Client: Our target is a DUF4440 domain-containing protein from Hyphomicrobiales, and the starting binder is a nanobody. I number both sequentially along the chains shown.
Target sequence: MRYFLASFCFIALVIGAGEPAGAQTAQASIEANNADFVDKFAAKDAKGLAQHYTEDAVAFPPNENRVAGRESVQKMWQSWIDAGLTDLTLKAAQVEESGNLAYEEGTYSIKIPGKDGKTSEEIGKYIVVWKKGDDGEWRLHRDIWNTNPAK
Starting nanobody: QVQLVESVGGLVQPGDSLRLSCAASGPDLSYYNVAWFRQVPGKEREFVSHITSGGRTNYADSVEGRFTISRDSAKRTVYLQMNTLAPEDTAAYYCAALPLGFTFSDDDDYGVSWGQGTLVTVSS

Predicted complex (target, then binder):
């Protein structure tokens, strides 16, 4: 009989002293906010969309004047909902955080109704400056986007 | 799609004036680019004028200097003031609205809400 020496590799269990308990990265918070934002749009809830923005937020739609303040941003989103836009998607590509500010670089798509049941898809890209409020919540503070060329 | 309500048009004499209005039932038009188009039966719709949400205006050459597009102070209603009317101005007039970020196109009307149209007749 030959004895097999079982090599016990003592793997030290490294209990991660990683991220603080209950804290989220700005990226995780932004991705959760973007998911809820998409859900609010699908529900046609312009007020819920606007609550994702800071009170003094500014949106910069392409080829338009800036849209300043949460109330005006709500009316902007309401106009798109009323026009029948659907199927908003948001995809964060890069997030960088510095203190109470972060920027997000991402891509979006949305569907636009036409006549006779046709739809068009608009695809574009954005930068959002996020701001962490005194309540600990990340909100959109500056929001700029423009379209990709049509394919 | 937003429902647009146009004022009643009318029958007028050459040289007369007429004012058309366009309002949304429900939301105001403050966050919309608004245009007037006209159509003679058997022809394509013709651009007349637009006003952006920011207040910039543009006119077709055939109406510039005679027609004026404007908004009220609350941006709830868009007007087309038509002066010095001629028989060539006889058409159905349509209000059209696009939300911010869209331009009027010749095809497929993506994002466009249309009024039902109102007839303006200028006697010959």
């Amino acid at each position: 009989m030959r004895y097999f020496l079982a090599s016990f590799c003592f793997i030290a269990l490294v209990i991660g002293a990683g991220e603080p308990a209950g804290a989220q990265t700005a990226q995780a918070s932004i991705e959760a906010n973007n998911a809820d934002f998409v859900d609010k749009f699908a529900a046609k809830d312009a007020k819920g969309l606007a609550q994702h923005y800071t009170e003094d937020a500014v949106a910069f739609p392409p080829n338009e004047n800036r849209v300043a303040g949460r109330e005006s941003v709500q009316k902007m989103w309401q106009s798109w909902i009323d026009a029948g836009l659907t199927d908003l998607t948001l995809k964060a590509a890069q997030v960088e955080e510095s203190g109470n500010l972060a920027y997000e670089e991402g891509t979006y798509s949305i569907k636009i109704p036409g006549k006779d049941g046709k739809t068009s898809e608009e695809i574009g890209k954005y930068i959002v400056v996020w701001k962490k409020g005194d309540d600990g919540e990340w909100r959109l503070h500056r929001d700029i986007w423009n379209t990709n060329p049509a394919k | 799609q937003v429902q647009l309500v146009e004022s009643v048009g009318g029958l007028v004499q050459p040289g007369d004036s007429l004012r058309l209005s366009c309002a949304a039932s429900g939301p105001d038009l403050s966050y919309y680019n608004v245009a007037w188009f006209r159509q003679v039966p058997g022809k394509e719709r013709e651009f007349v004028s637009h006003i952006t949400s920011g207040g910039r205006t543009n006119y077709a050459d055939s109406v510039e200097g005679r027609f004026t597009i404007s908004r009220d102070s609350a941006k709830r209603t868009v007007y087309l003031q038509m002066n010095t009317l001629a028989p060539e101005d006889t058409a159905a007039y349509y209000c059209a609205a696009l939300p911010l970020g869209f331009t009027f196109s010749d095809d497929d009307d993506y994002g466009v809400s249309w009024g039902q149209g109102t007839l303006v007749t200028v006697s010959s």
How does the starting design sit?

Consultant: CDR1 and CDR3 do most of the work. In CDR1, Tyr31 lies against the target's Ser72, Lys75 and Met76 and hydrogen-bonds to Ser72, Tyr32 reaches the backbone of Ser79, and Asn33 hydrogen-bonds to Glu64. In CDR3, Leu100 meets Glu64 and Met76, Phe102 nestles among Trp80, Leu85 and Ile112, and Tyr110 covers the strands from Ile112 to Ser120. Structures and outcomes alike are computed, not measured: each verdict on binding rests on how a structure prediction model rated the interface. This design is our first baseline.

Client: How is the thermodynamic favourability of binding affected by Tyr31Ser, in CDR1?

Consultant: It goes down, by prediction. Tyr31 offers a broad aromatic face to Ser72, Lys75 and Met76. Ser31 keeps only a hydrogen bond to Met76's backbone. Asp28 gains a salt bridge with Lys75, but that apparently doesn't make up for the lost surface. The baseline stands.

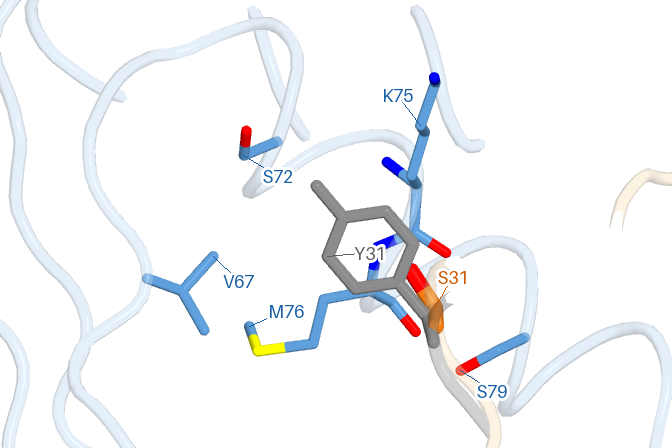
Tyr31Ser in CDR1 near the target's Ser72, Lys75 and Met76, with the old side chain gray, the new one orange and target residues blue. Dashes in these pictures mark polar contacts in a single prediction; the description keeps to bonds found in a majority of the models.

Client: Would the Gly54Arg variant, changed in CDR2, bind the target weaker than the baseline, or stronger?

Consultant: Weaker, most likely. Gly54 only grazes the target's Asn65, whereas Arg54 rests against it and hydrogen-bonds to the backbone of Arg66. On contacts alone this looks like a gain, so they don't explain the predicted loss. We keep the same baseline.

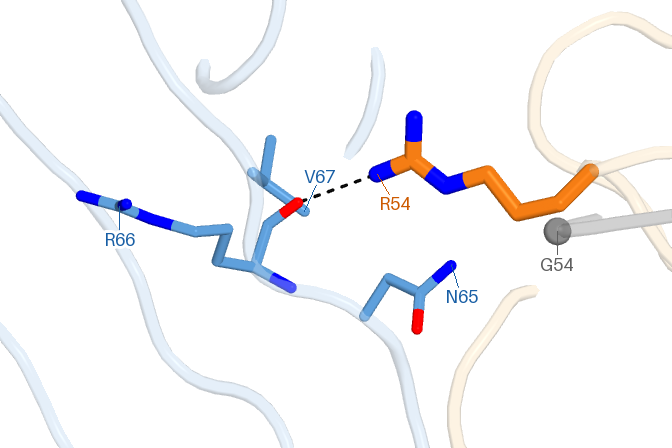
Gly54Arg in CDR2, with the target's Asn65, Arg66 and Val67.

Client: Would you expect Phe102Tyr, in CDR3, to help this binder engage the target?

Consultant: Yes, it is predicted to help. Phe102 already sits against Trp80, Leu85 and Ile112. Tyr102 keeps all three and adds a hydrogen bond to Glu122. The likely benefit is a polar group for Glu122 at no cost to the aromatic ring. This variant becomes the baseline.

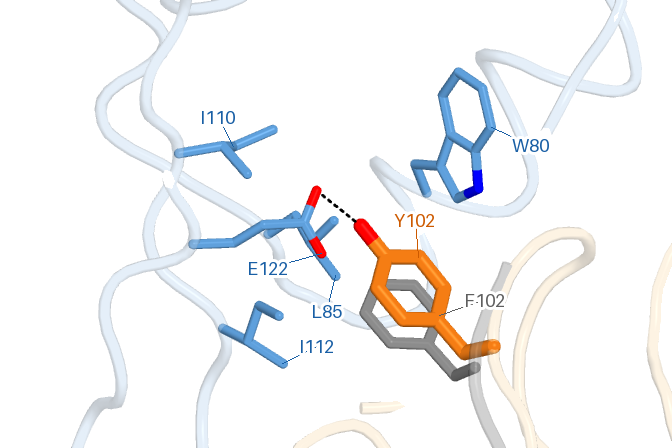
Phe102Tyr in CDR3, with the target's Trp80, Leu85, Ile112 and Glu122.

Client: Could I trouble you to assess whether Tyr31Gln + Leu100Tyr, one change in CDR1 and one in CDR3, turns this into a better or a worse binder?

Consultant: A much worse binder, by prediction. Tyr31 covers Ser72, Lys75 and Met76, while Leu100 fits among Pro61, Glu64, Val67 and Met76. In the variant, the model cannot place either new side chain with confidence, so there are no reliable contacts to reason from, and the two changes can't be judged separately. The baseline keeps Tyr31 and Leu100.

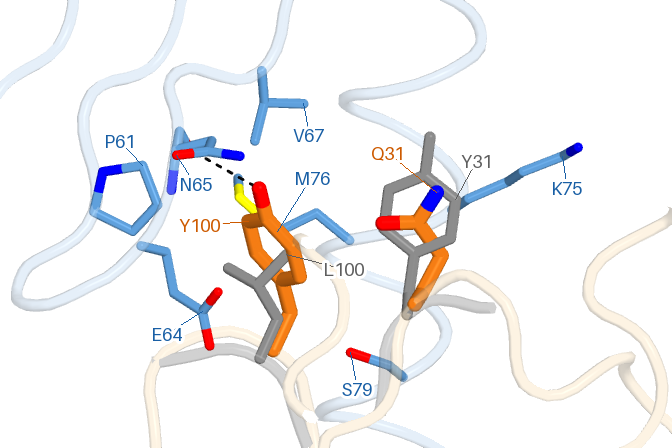
Tyr31Gln and Leu100Tyr, with the target's Pro61, Glu64, Lys75 and Met76 among the residues drawn.

Client: How is the thermodynamic favourability of binding affected by Ser30Glu + Tyr31Met, neighbours in CDR1?

Consultant: It goes up, the model suggests. Ser30 has no steady contact, but Glu30 forms a salt bridge with Lys75, as does nearby Asp28. Met31 still covers Ser72, Lys75 and Met76, though it gives up Tyr31's hydrogen bond to Ser72. Opposite charges around Lys75 probably contribute, but the pair was tested together, so neither change can claim the credit. Both enter the baseline.

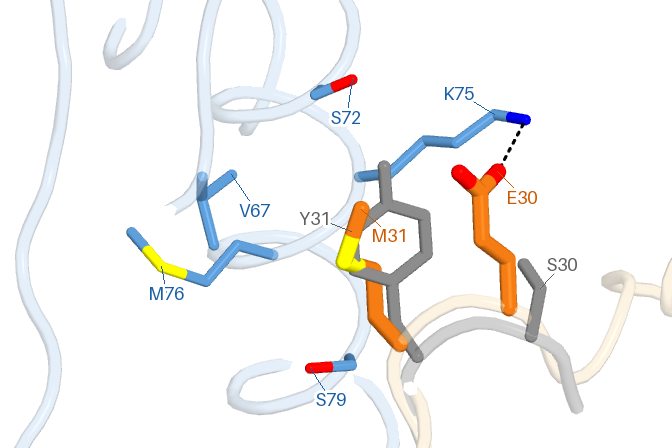
Ser30Glu and Tyr31Met in CDR1, with the target's Ser72, Lys75 and Met76.

Client: Would the Glu30Tyr variant bind the target weaker than the baseline, or stronger?

Consultant: Weaker, most likely. Tyr30 trades Glu30's salt bridge with Lys75 for slight contact with Ser72 and Lys75. Elsewhere, Tyr102 loses Trp80, while Ser53 gains a hydrogen bond to Glu64 and Asp109 a salt bridge with Lys115. Losing the negative charge beside Lys75 is a plausible reason. Glu30 stays.

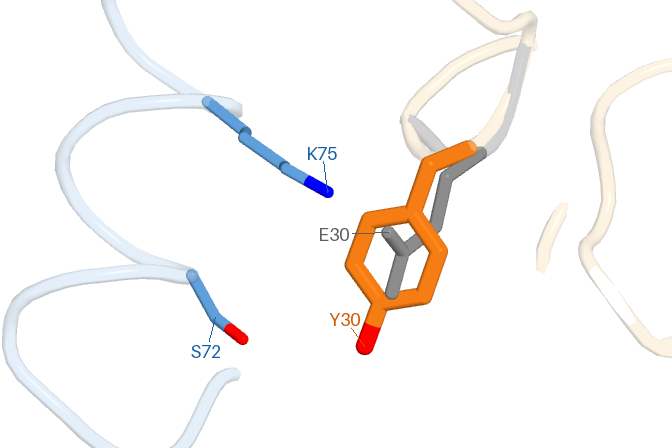
Glu30Tyr in CDR1, with the target's Ser72 and Lys75.

Client: Would you expect Tyr102Phe + Tyr110Asp, both in CDR3, to help this binder engage the target?

Consultant: No, it should hinder engagement. Phe102 loses the hydrogen bond to Glu122 and the contact with Trp80. Asp110 touches Ile112 and hydrogen-bonds to Ser120, but gives up Gly114, Lys118 and Thr119, which Tyr110 covered. The smaller side chain at 110 probably buries less, though the two effects can't be separated here. The baseline holds.

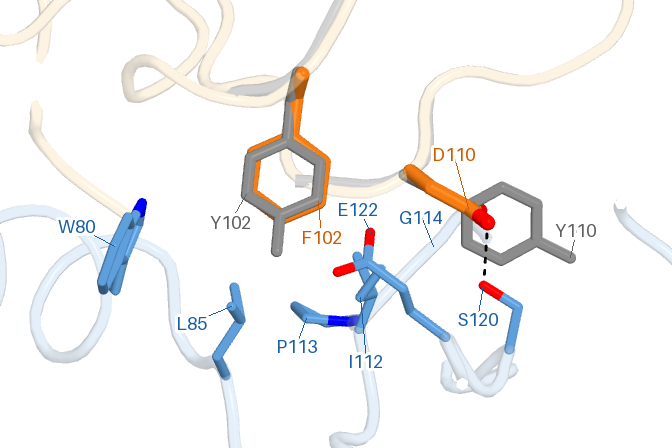
Tyr102Phe and Tyr110Asp in CDR3, with the target's Trp80, Ile112, Ser120 and Glu122 among the residues drawn.

Client: Could I trouble you to assess whether Gly54Leu, in CDR2, turns this into a better or a worse binder?

Consultant: A far worse binder, by prediction. Leu54 makes firmer contact with Asn65 than Gly54 does, yet Tyr102 loses Trp80 over in CDR3. As with Arg54, added contact at this position brings no predicted benefit; perhaps any side chain is too large here. Gly54 remains in the baseline.

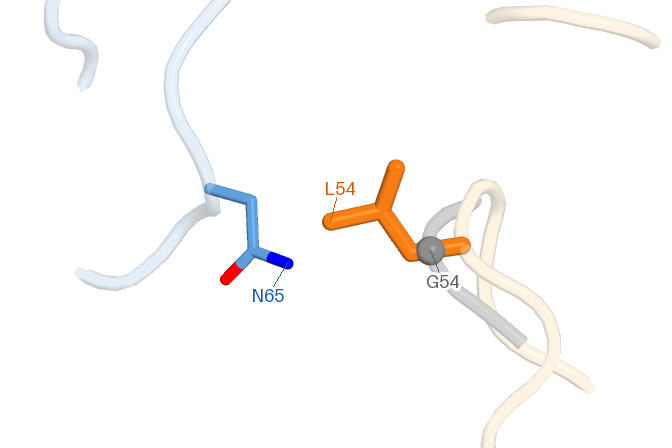
Gly54Leu in CDR2, with the target's Asn65.

Client: How is the thermodynamic favourability of binding affected by Asn33Tyr, in CDR1?

Consultant: It goes down sharply, according to the model. Asn33 hydrogen-bonds to Glu64; Tyr33 finds no steady contact on the target at all. The likeliest reason is that the much bulkier side chain can't take Asn33's place. We carry on with Asn33.

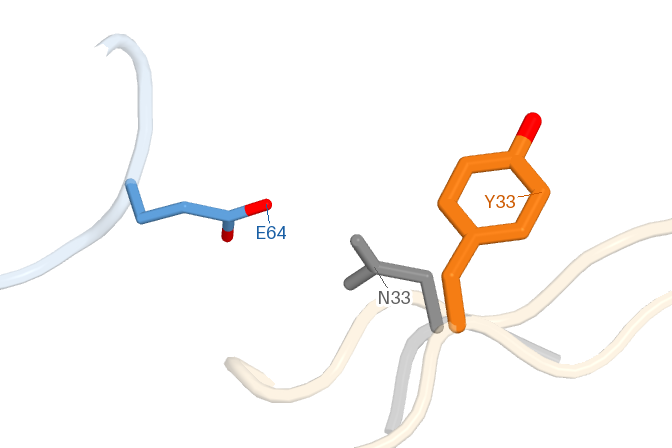
Asn33Tyr in CDR1, with the target's Glu64.

Client: Would the Asp108Leu variant, changed in CDR3, bind the target weaker than the baseline, or stronger?

Consultant: Weaker, most likely. In the baseline, Asp108 forms a salt bridge with Lys118 and pairs backbone to backbone with Lys115. Leu108 has no steady contact, and Tyr110 loses Lys118 and Thr119. Leucine has no charge to offer Lys118, which probably matters. The change is dropped.

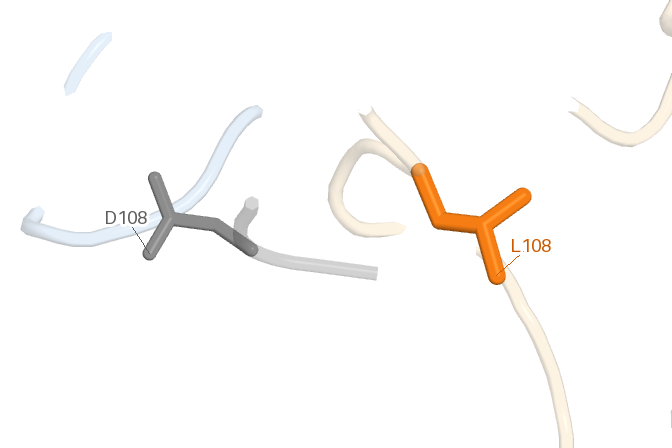
Asp108Leu in CDR3, with the old binder laid onto the new pose and no target residue close enough to be drawn.

Client: Would you expect Ser53Leu, in CDR2, to help this binder engage the target?

Consultant: No, it is expected to hinder engagement badly. Ser53 lies at the edge of Glu64 with only slight contact. The model gives Leu53 no dependable position, so contacts can't settle the cause; a greasy side chain beside a charged glutamate is a reasonable suspect. Ser53 stays in the baseline.

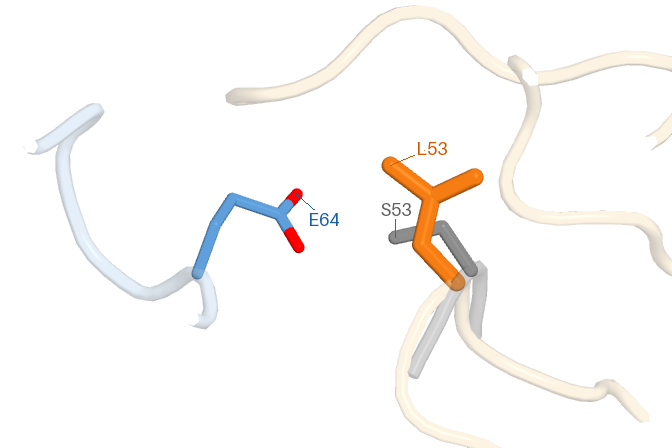
Ser53Leu in CDR2, with the variant laid onto the earlier design's pose and the target's Glu64 drawn.

Client: Could I trouble you to assess whether Asp107Thr, in CDR3, turns this into a better or a worse binder?

Consultant: A worse binder, by prediction. Neither Asp107 nor Thr107 holds a steady contact, so any effect is indirect. Tyr110 gives up Lys118, Thr119 and Ser120 and picks up Pro113, while Met31 gains Val67 and Ser53 a hydrogen bond to Glu64. Tyr110's reduced coverage may be the cost. The baseline is unchanged.

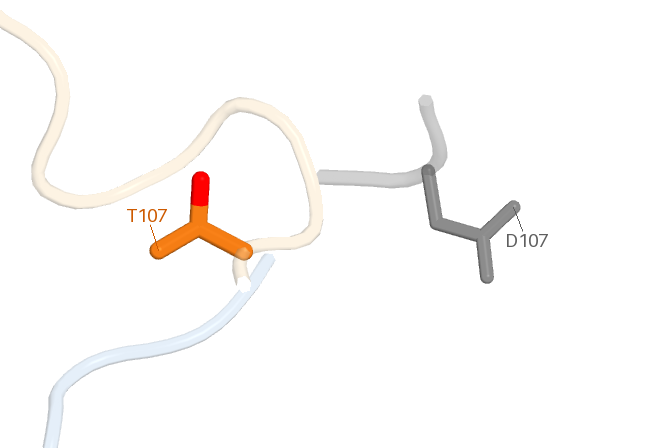
Asp107Thr in CDR3, with the old binder laid onto the new pose and no target residue close enough to be drawn.

Client: How is the thermodynamic favourability of binding affected by Met31Asp + Tyr102Ile, in CDR1 and CDR3?

Consultant: It goes down a long way, by prediction. Asp31 only skims Lys75, Met76 and Ser79, and the salt bridges from Asp28 and Glu30 to Lys75 both vanish. Ile102 keeps Trp80 and Leu85 but loses Ile112 and Glu122. A third acid crowded beside Asp28 and Glu30 may repel them, though the two changes can't be told apart. Neither is kept.

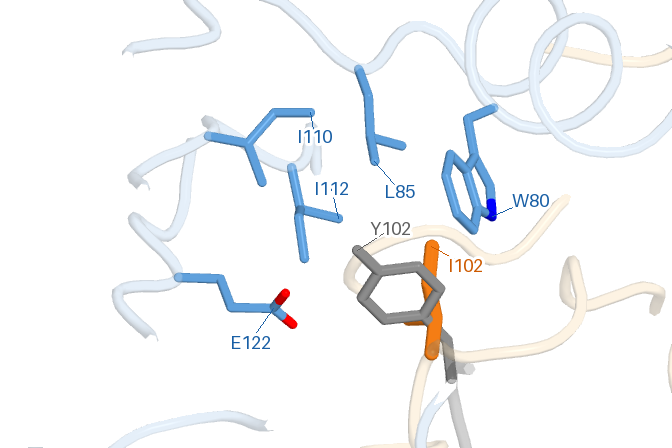
Tyr102Ile from the Met31Asp + Tyr102Ile variant, with the target's Trp80, Leu85, Ile112 and Glu122.

Client: Would the Asp108Trp variant bind the target weaker than the baseline, or stronger?

Consultant: Weaker, most likely. Trp108 does find Leu85 and Ile112, but Asp108's salt bridge with Lys118 and its backbone pairing with Lys115 are gone. So are Gln1's backbone bond with Asp82 and part of Tyr110's coverage. As with Leu108, the missing negative charge is a plausible cause. Asp108 stays.

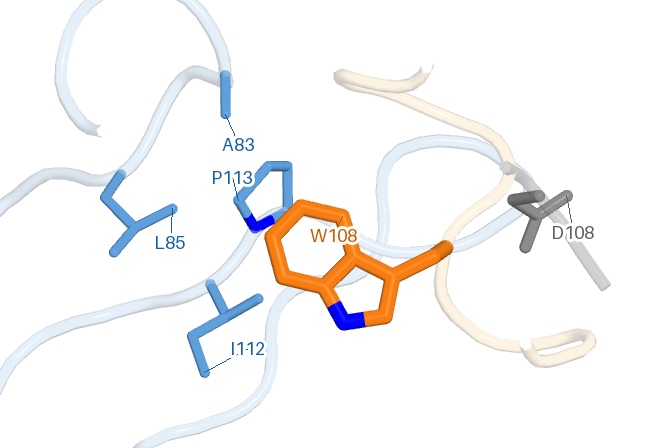
Asp108Trp in CDR3, with the old binder laid onto the new pose and the target's Leu85, Ile112 and Pro113 among the residues drawn.

Client: Would you expect Leu100Asn, in CDR3, to help this binder engage the target?

Consultant: No, the prediction is that it hinders engagement. Asn100 keeps Glu64 and the backbone hydrogen bond to Trp80, but loses Met76. A polar side chain is probably a poor partner for that methionine. Leu100 remains for now.

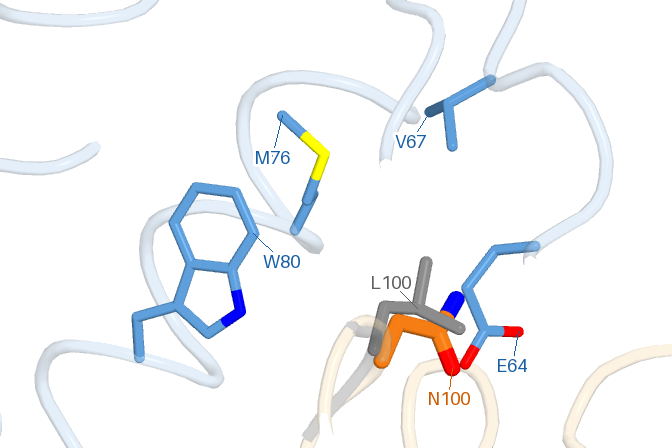
Leu100Asn in CDR3, with the target's Glu64, Met76 and Trp80 among the residues drawn.

Client: Could I trouble you to assess whether Leu100Ile turns this into a better or a worse binder?

Consultant: A better binder, by prediction. Ile100 holds on to Glu64, Met76 and the backbone hydrogen bond to Trp80, and adds Pro61. It is as greasy as leucine but differently branched, which may suit this spot. Ile100 joins the baseline.

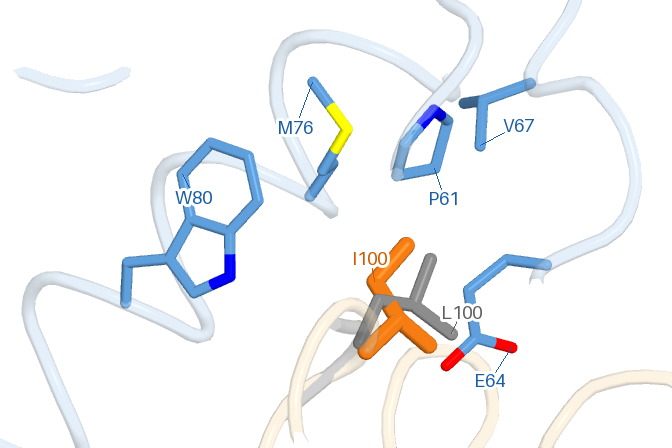
Leu100Ile in CDR3, with the target's Pro61, Glu64, Met76 and Trp80.

Client: How is the thermodynamic favourability of binding affected by Tyr32Trp + Tyr102Arg, in CDR1 and CDR3?

Consultant: It goes down, the model indicates. Trp32 spreads over Ser79, Asp82 and Ala83 but loses the hydrogen bond to Ser79's backbone. Arg102 gains a salt bridge with Glu122 yet drops Trp80 and Leu85. Perhaps charge pairing doesn't repay the lost aromatic contact, but the changes came together. The baseline keeps both tyrosines.

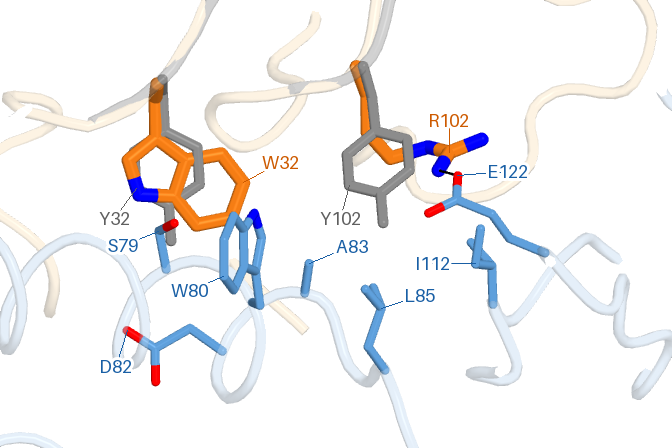
Tyr32Trp and Tyr102Arg, with the target's Ser79, Trp80, Asp82 and Glu122 among the residues drawn.

Client: Would the Met31Ser variant, changed in CDR1, bind the target weaker than the baseline, or stronger?

Consultant: Far weaker, most likely. Met31 covers Ser72, Lys75 and Met76; Ser31 touches only Lys75, and Asp28's salt bridge with Lys75 disappears. Serine is probably too small to fill this place, which also fits the earlier Tyr31Ser result. Met31 stays.

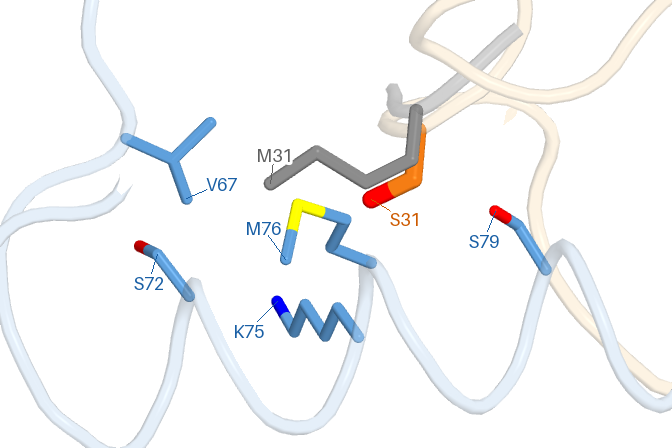
Met31Ser in CDR1, with the target's Ser72, Lys75 and Met76.

Client: Which design comes out on top?

Consultant: The Leu100Ile variant, which combines Ser30Glu, Tyr31Met, Leu100Ile and Phe102Tyr. It is predicted to bind far more strongly than the starting design.
Final nanobody: QVQLVESVGGLVQPGDSLRLSCAASGPDLEMYNVAWFRQVPGKEREFVSHITSGGRTNYADSVEGRFTISRDSAKRTVYLQMNTLAPEDTAAYYCAALPIGYTFSDDDDYGVSWGQGTLVTVSS

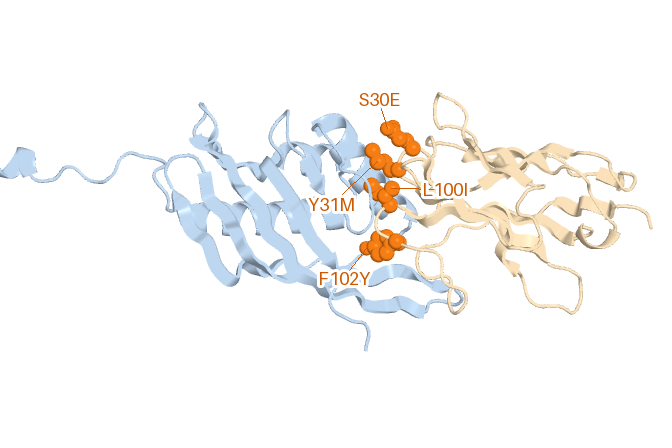
The whole final complex, target pale blue and binder pale orange, with the side chains that differ from the start as orange spheres.

Client: So what does this target want from a binder?

Consultant: The predictions favor a sizeable side chain at 31 to cover Ser72, Lys75 and Met76. Tyrosine and methionine both do this; serine falls short each time. Beside it, an acid at 30 suits Lys75 better than tyrosine does.

Position 100 wants a compact, greasy residue against Met76, with isoleucine ahead of leucine and asparagine behind. Position 102 wants tyrosine: its ring meets Trp80, Leu85 and Ile112 while it hydrogen-bonds to Glu122. Phenylalanine alone is less favored; isoleucine and arginine fared poorly too, but only alongside other changes. Tyr110's broad coverage also looks worth keeping, though its one replacement was also paired.

Near Glu64, the predictions favor small, polar Asn33 and Ser53 over the bulkier tyrosine and leucine tried there. Gly54 is best left bare. Asp107 and Asp108 are best kept as well, with less certainty about why: Asp107 has no steady contact, and Asp108's links to Lys115 and Lys118 don't appear in the final model. Above all, more contact at one position is no guarantee of a better predicted binder.